# Designing a minibinder against RaiA

An isoleucine sits in a loop of the ribosome-associated translation inhibitor RaiA, and side chains from three helices of an 83-residue minibinder gather around it. That minibinder is our starting design.

Target sequence: MKISITARHFSISEETRAYVDNEIKKILKIFDRIISANIILEKIKDYEYETEIIVQAPIKTLTIHEKDEDLIKSVDLAVGKMIRQLKKYKGQFKTKHEKFNDDQ

Starting binder sequence: QLSEAEYQAELREAAREFAALAEQLPELVQEFIRKFVKQNGVEEDTPAIERRIIASFAYFKEEGGGTPEEILERMLAALDANQ

Folding the sequences together gives this model.
């Protein structure tokens, strides 16, 4: 599985990169069969940031965008939304025995 | 949770099964590949698309079992539901 974090048109600190990496790990805890996750951070202008997350899951690509005045908040919003979409995705294709694997 | 070695072994077996399926049922596999690429793969190179198809086949095999043909038919149904 591949994870990439890209910042467009600005630089992020090592601390910010580590924060984003930890937040993305929450996505992996929801569904460990994710093929890849690409996280794109963009500074559109002062006090306008966008986080895009592109997850390649089996059969389907999931994409979300969130904007906020604060970079970290845009990441939190994007990760939260992706987690909700991944839970919905898993529910669509679960077999009977997969429903009992919630004990993770 | 699968170890990396267990996951790679799963992928190798899935690749062998998918290749045999492509030999036995070429029209069904071609239909699946066409639909998969249309929905997911326009911007990816061919080896990346193939790896993604194999990873998807392995997932559906592990989660639902069945014969390779049955697995592919569930994958086709999932592609149709995505539209």

The isoleucine is the target's I59, flanked by P58 and K60. The site also takes in Q56, T61 and I35 on strands, and F31 and R33 in another loop. Each step mutates the parent, meaning the best design so far, and is compared with it. All structures and binding outcomes here are computer predictions, not measurements.

Step 1. What does N40Q do in the binder's second helix? Prediction: it is expected to make little difference. N40 hydrogen bonds to the target's T61 and to the backbone at I59 and T61. Glutamine carries the same amide one carbon farther out, keeping a bond to T61 but losing those to the backbone. The contacts don't explain why that loss costs so little. The parent keeps N40.

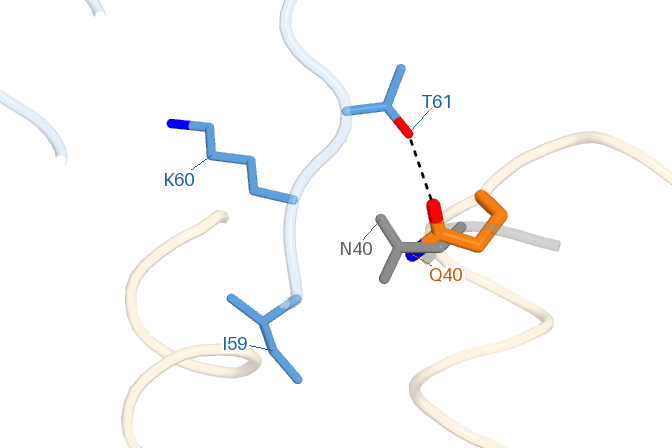
N40Q beside target I59, K60 and T61, with the old side chain in gray, the new one in orange and target residues in blue. Here and below, any dashes link polar atoms that lie close in one sampled model; a bond that most other predictions lack is treated as absent in the text.

Step 2. How does A55G fare in the third helix? Prediction: this mutation is expected to hurt. The alanine's methyl group rests against the target's I35, and with glycine there is no reliable model of the complex. Losing that hydrophobic contact could be the cause, as could glycine's tendency to loosen a helix. Alanine stays.

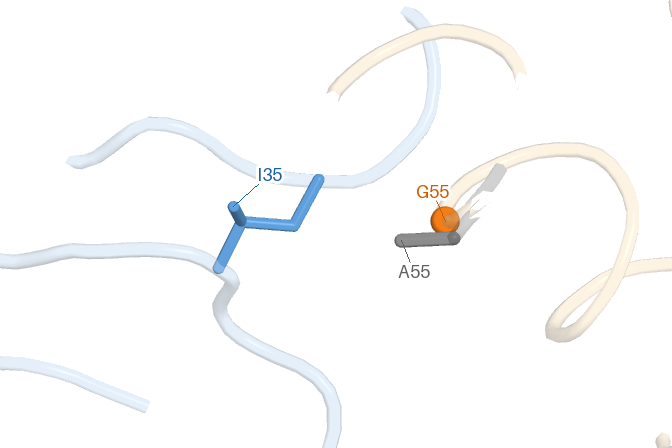
A55G next to target I35.

Step 3. What about M75Y in the fourth helix? Prediction: it is expected to hurt badly. M75 is among the side chains surrounding the target's I59, and the mutant cannot be placed on the target with confidence. A rigid ring with a polar tip may not fit where a flexible methionine does. The mutation is dropped.

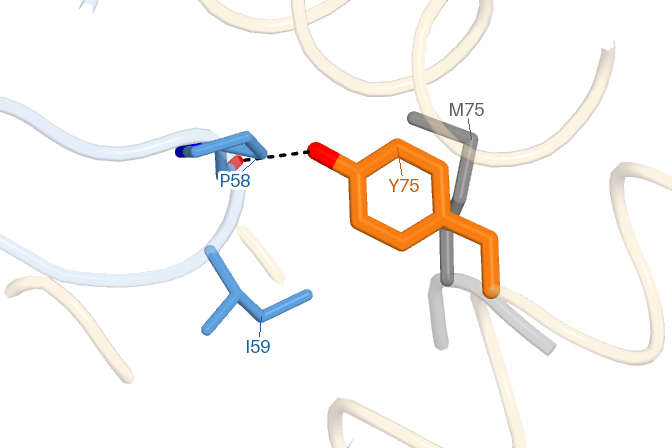
M75Y with target P58 and I59.

Step 4. What happens when Q1K, R52M and M75W come together? Prediction: the combination is expected to hurt a great deal. In the parent, Q1 at the start of the chain touches target D32, R52 in the third helix lies against target Q56 and hydrogen bonds to T61, and M75 meets target I59. No dependable bound structure emerges for the mutant. A second bulky ring at binder position 75 is a suspect after step 3, but the three effects cannot be separated. None is kept.

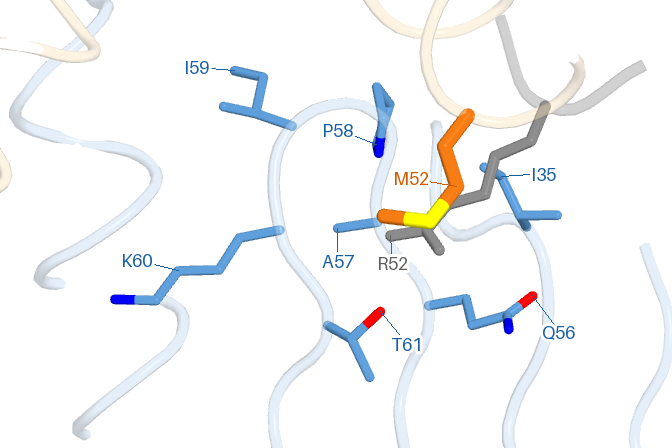
R52M among target I35, Q56, A57, P58, I59, K60 and T61.

Step 5. What does N82L do at the end of the fourth helix? Prediction: leucine is expected to help. The asparagine lies against only the target's K60, whereas leucine reaches I59 and F93 as well. An isoleucine, a phenylalanine and the carbon stem of a lysine make a greasy surface, which probably suits a hydrocarbon better than a polar amide. N82L joins the parent.

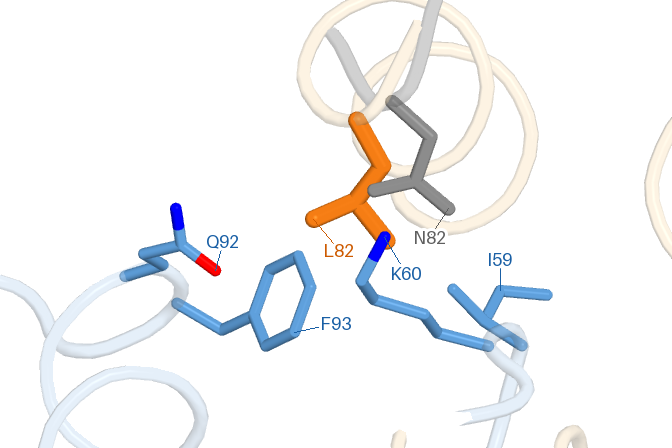
N82L with target I59, K60, Q92 and F93.

Step 6. How does R52Q play out in the third helix? Prediction: it is expected to help a great deal. Glutamine preserves arginine's packing against target Q56 and its hydrogen bond to T61. It adds contact with the target's I35 and hydrogen bonds to Q56 and the backbone of A57 and K60. Elsewhere, binder L82 picks up target Q92, while binder E44 loses its bond to target Q56. An amide can both donate and accept hydrogen bonds, so it likely matches this polar stretch better than arginine's longer side chain, which only donates. R52Q is carried forward.

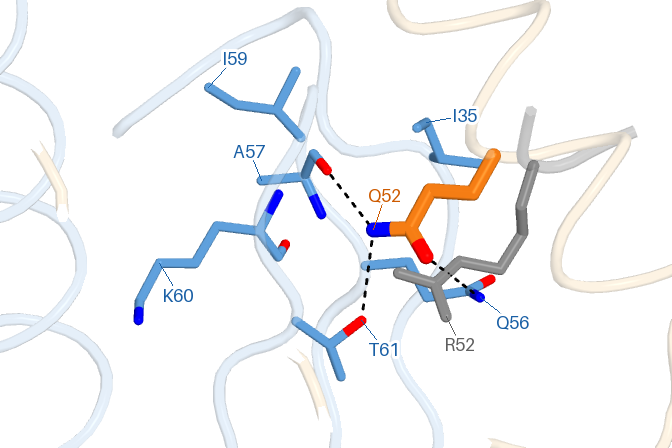
R52Q among target I35, Q56, A57, I59, K60 and T61.

Step 7. What comes of E43R, a charge reversal in a binder loop? Prediction: binding is expected to stay about the same. The glutamate has no lasting contact with the target, and arginine only grazes the target's E52. The opposite charges form no salt bridge, perhaps because the position is too peripheral. The parent is unchanged.

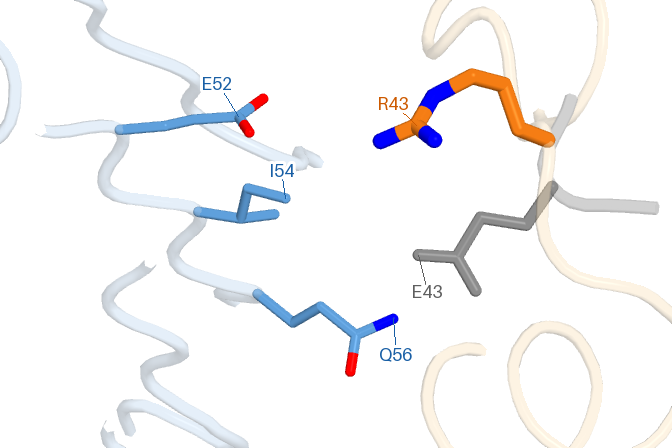
E43R with target E52, I54 and Q56.

Step 8. What if the binder takes Y59I, E63N and L79D at once? Prediction: together they are expected to hurt severely. In the parent's third helix, Y59 covers target F31, R33 and P58, while E63 has no stable partner. L79, in the fourth helix, sits against target I59. The mutant yields no trustworthy complex. Putting a charged aspartate against that isoleucine is a plausible cause, though this step isolates none of the mutations. All three are set aside.

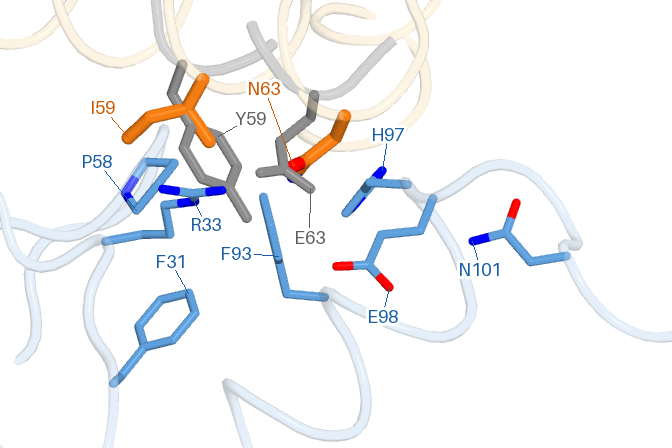
Binder mutations Y59I and E63N with target F31, R33, P58, F93, H97, E98 and N101.

Step 9. What is the effect of A55Q? Prediction: glutamine here is expected to hurt. It touches target I35 just as alanine does, and the backbone of binder A81 gains a hydrogen bond to target Q92, but binder E10 loses its salt bridge to target R33. With glycine and glutamine both falling short, the position seems to prefer a small, nonpolar residue that supports the helix. A55 remains.

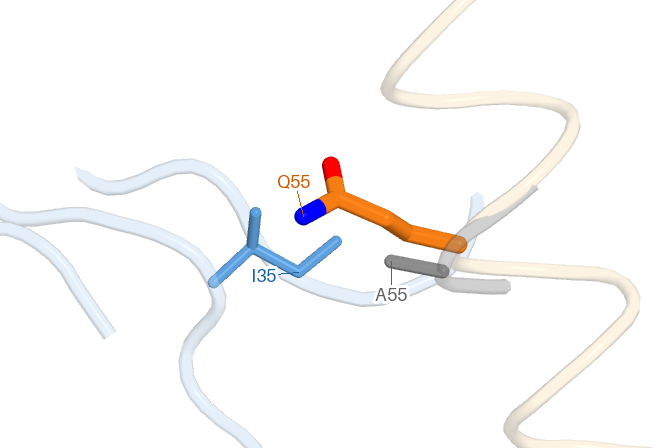
A55Q next to target I35.

Step 10. How does F36Y fare in the second helix? Prediction: the added hydroxyl is expected to hurt. The ring still lies against target I59, but binder Q52 loses its hydrogen bonds to target T61 and to the backbone of A57 and K60. The hydroxyl appears to upset the neighboring polar network, so a mutation can keep its own contact and still carry a cost. Phenylalanine stays.

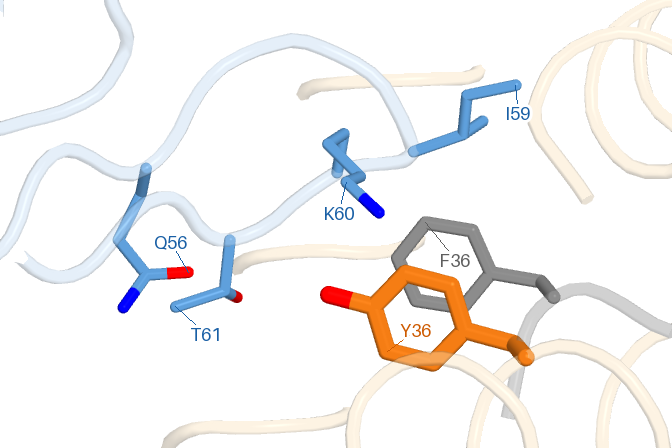
F36Y with target Q56, I59, K60 and T61.

Step 11. What does E10M do in the first helix? Prediction: it is expected neither to help nor to hurt. The glutamate's salt bridge to target R33 gives way to a glancing touch from methionine. Salt bridges exposed to water often contribute little, which may be the case here. The mutation is not adopted.

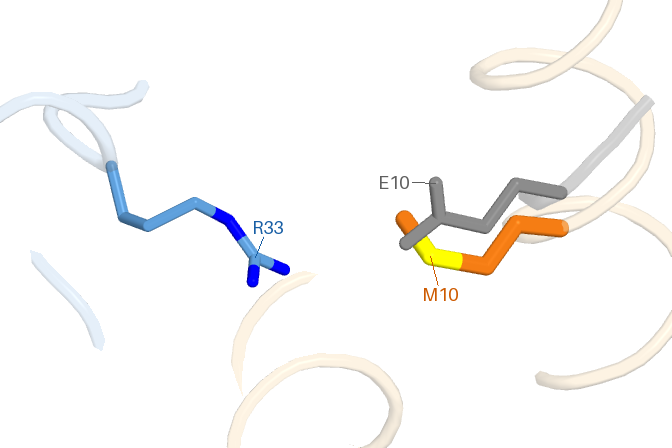
E10M beside target R33.

Step 12. And E10V at the same position? Prediction: little change is expected. Valine makes no consistent contact with the target, and the target's R33 pairs with binder E62 instead. That substitute may offset the loss, although methionine's result suggests the original bridge is dispensable anyway. The parent keeps E10.

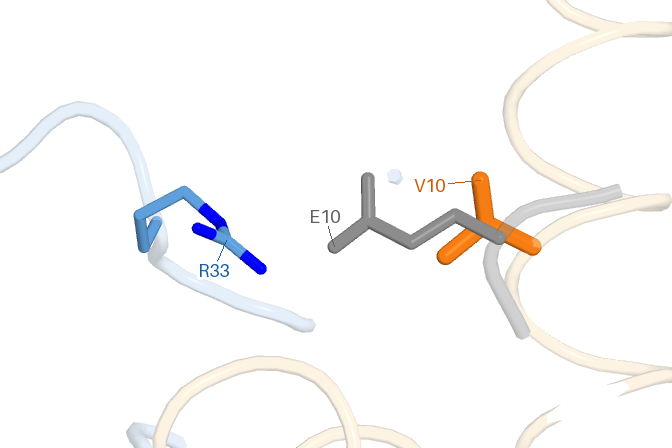
E10V with target R33.

Step 13. What does the binder's Y59I do alone? Prediction: it is expected to leave binding much as it is. Isoleucine retains tyrosine's contacts with target R33 and P58 but loses F31. Meanwhile R33 trades its salt bridge with binder E10 for bridges with binder E62 and E63. An aromatic ring seems optional here, and suspicion for step 8 shifts toward L79D, E63N or the combination. Tyrosine stays in the parent.

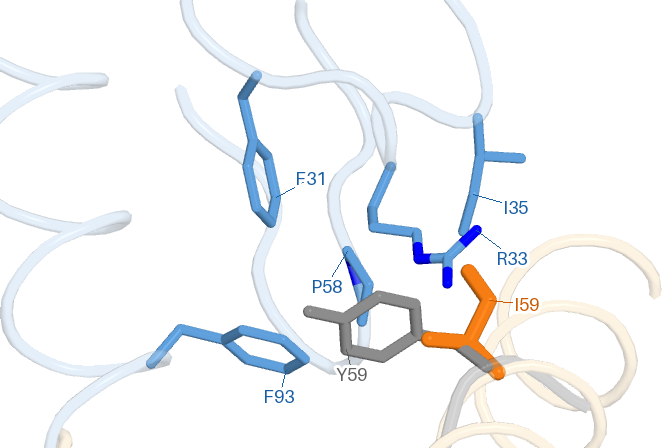
Binder mutation Y59I with target F31, R33, I35, P58 and F93.

Step 14. How do I49V, R51E and Y59F fare together in the third helix? Prediction: the trio is expected to help. Binder position 49 has no regular contact with the target before or after. R51 has none either, but E51 forms a salt bridge with target K2 and leans on I35. F59 keeps tyrosine's contacts with target F31, R33 and P58, and the backbone of binder A48 gains a hydrogen bond to target Q56. Swapping a positive charge for a negative one near a lysine is an appealing explanation, but no single mutation can claim the gain. All three enter the parent.

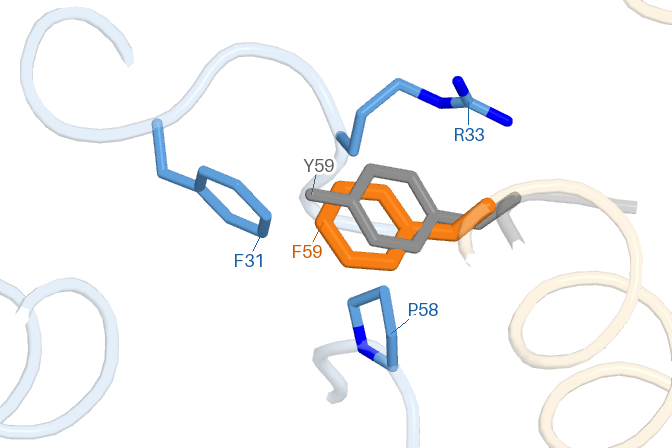
Binder mutation Y59F with target F31, R33 and P58.

Step 15. What about L79P in the fourth helix? Prediction: proline is expected to hurt. Leucine sits against target I59, which proline scarcely reaches, and a renewed contact between binder L82 and target K60 does not make up the difference. Proline also lacks the backbone hydrogen that a helix uses for bonding, so it may distort the helix as well as thin the packing. L79 is retained.

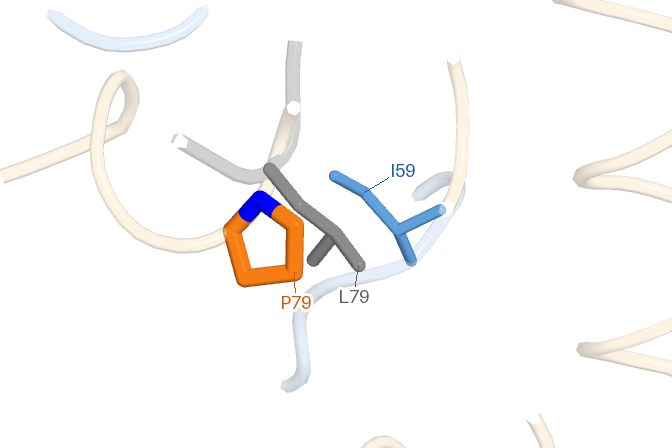
L79P beside target I59.

Step 16. What follows from E62D in the third helix? Prediction: no real change is expected. The glutamate only brushes target R33, while the shorter aspartate forms a salt bridge with it. As at binder position 10, pairing a charge with this arginine seems to count for little. The parent keeps E62.

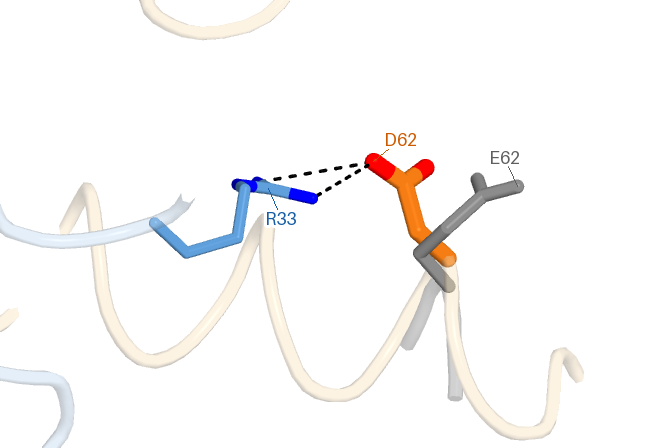
E62D beside target R33.

Step 17. What does E43R do in the current parent? Prediction: it is again expected to be neutral. Neither glutamate nor arginine holds a contact with the target, consistent with a loop position on the fringe of the interface. The mutation is left out.

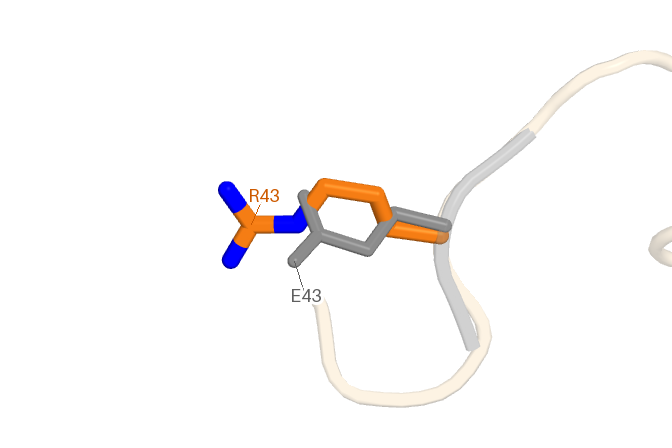
E43R, with no target residue close enough to be drawn.

The best design is the parent formed in step 14, carrying I49V, R51E, R52Q, Y59F and N82L. It is predicted to bind far better than the starting design, and its interface is modelled with confidence.

Final binder sequence: QLSEAEYQAELREAAREFAALAEQLPELVQEFIRKFVKQNGVEEDTPAVEEQIIASFAFFKEEGGGTPEEILERMLAALDALQ

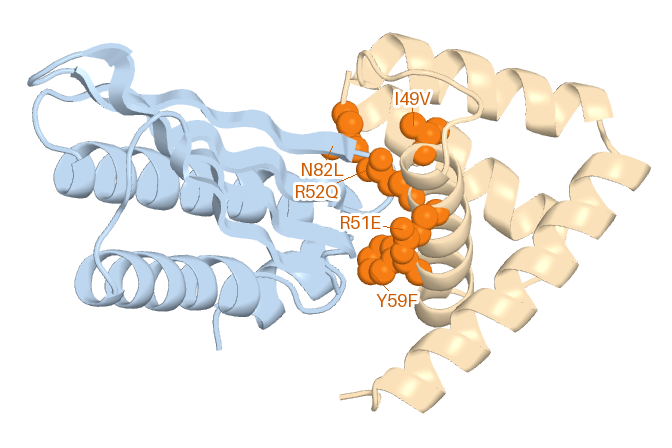
The final complex, with the target in pale blue, the binder in pale orange and the side chains that differ from the start as orange spheres.

So what does RaiA want from a binder? The predictions favor a hydrophobic enclosure for the target's I59, built from binder F32, F36, F60, L79 and L82, with L82 extending onto target Y89, Q92 and F93. Beside it they favor neutral polar side chains that hydrogen bond to the target's backbone between A57 and T61. Binder N40, Q52 and S56 do this, and glutamine at 52 brings the largest predicted gain of any step.

Around that center, the predictions favor alanine at binder position 55, against target I35, and accept either an aromatic or an aliphatic side chain at binder position 59, against target R33 and P58. A glutamate at binder position 51, facing target K2, may help, though it is tested only alongside other mutations. Salt bridges to target R33 and the charge at binder position 43 appear to matter little. The changes they argue against are a bulky ring at binder position 75, a hydroxyl on F36, glycine or glutamine at 55, and proline, or probably aspartate, at 79.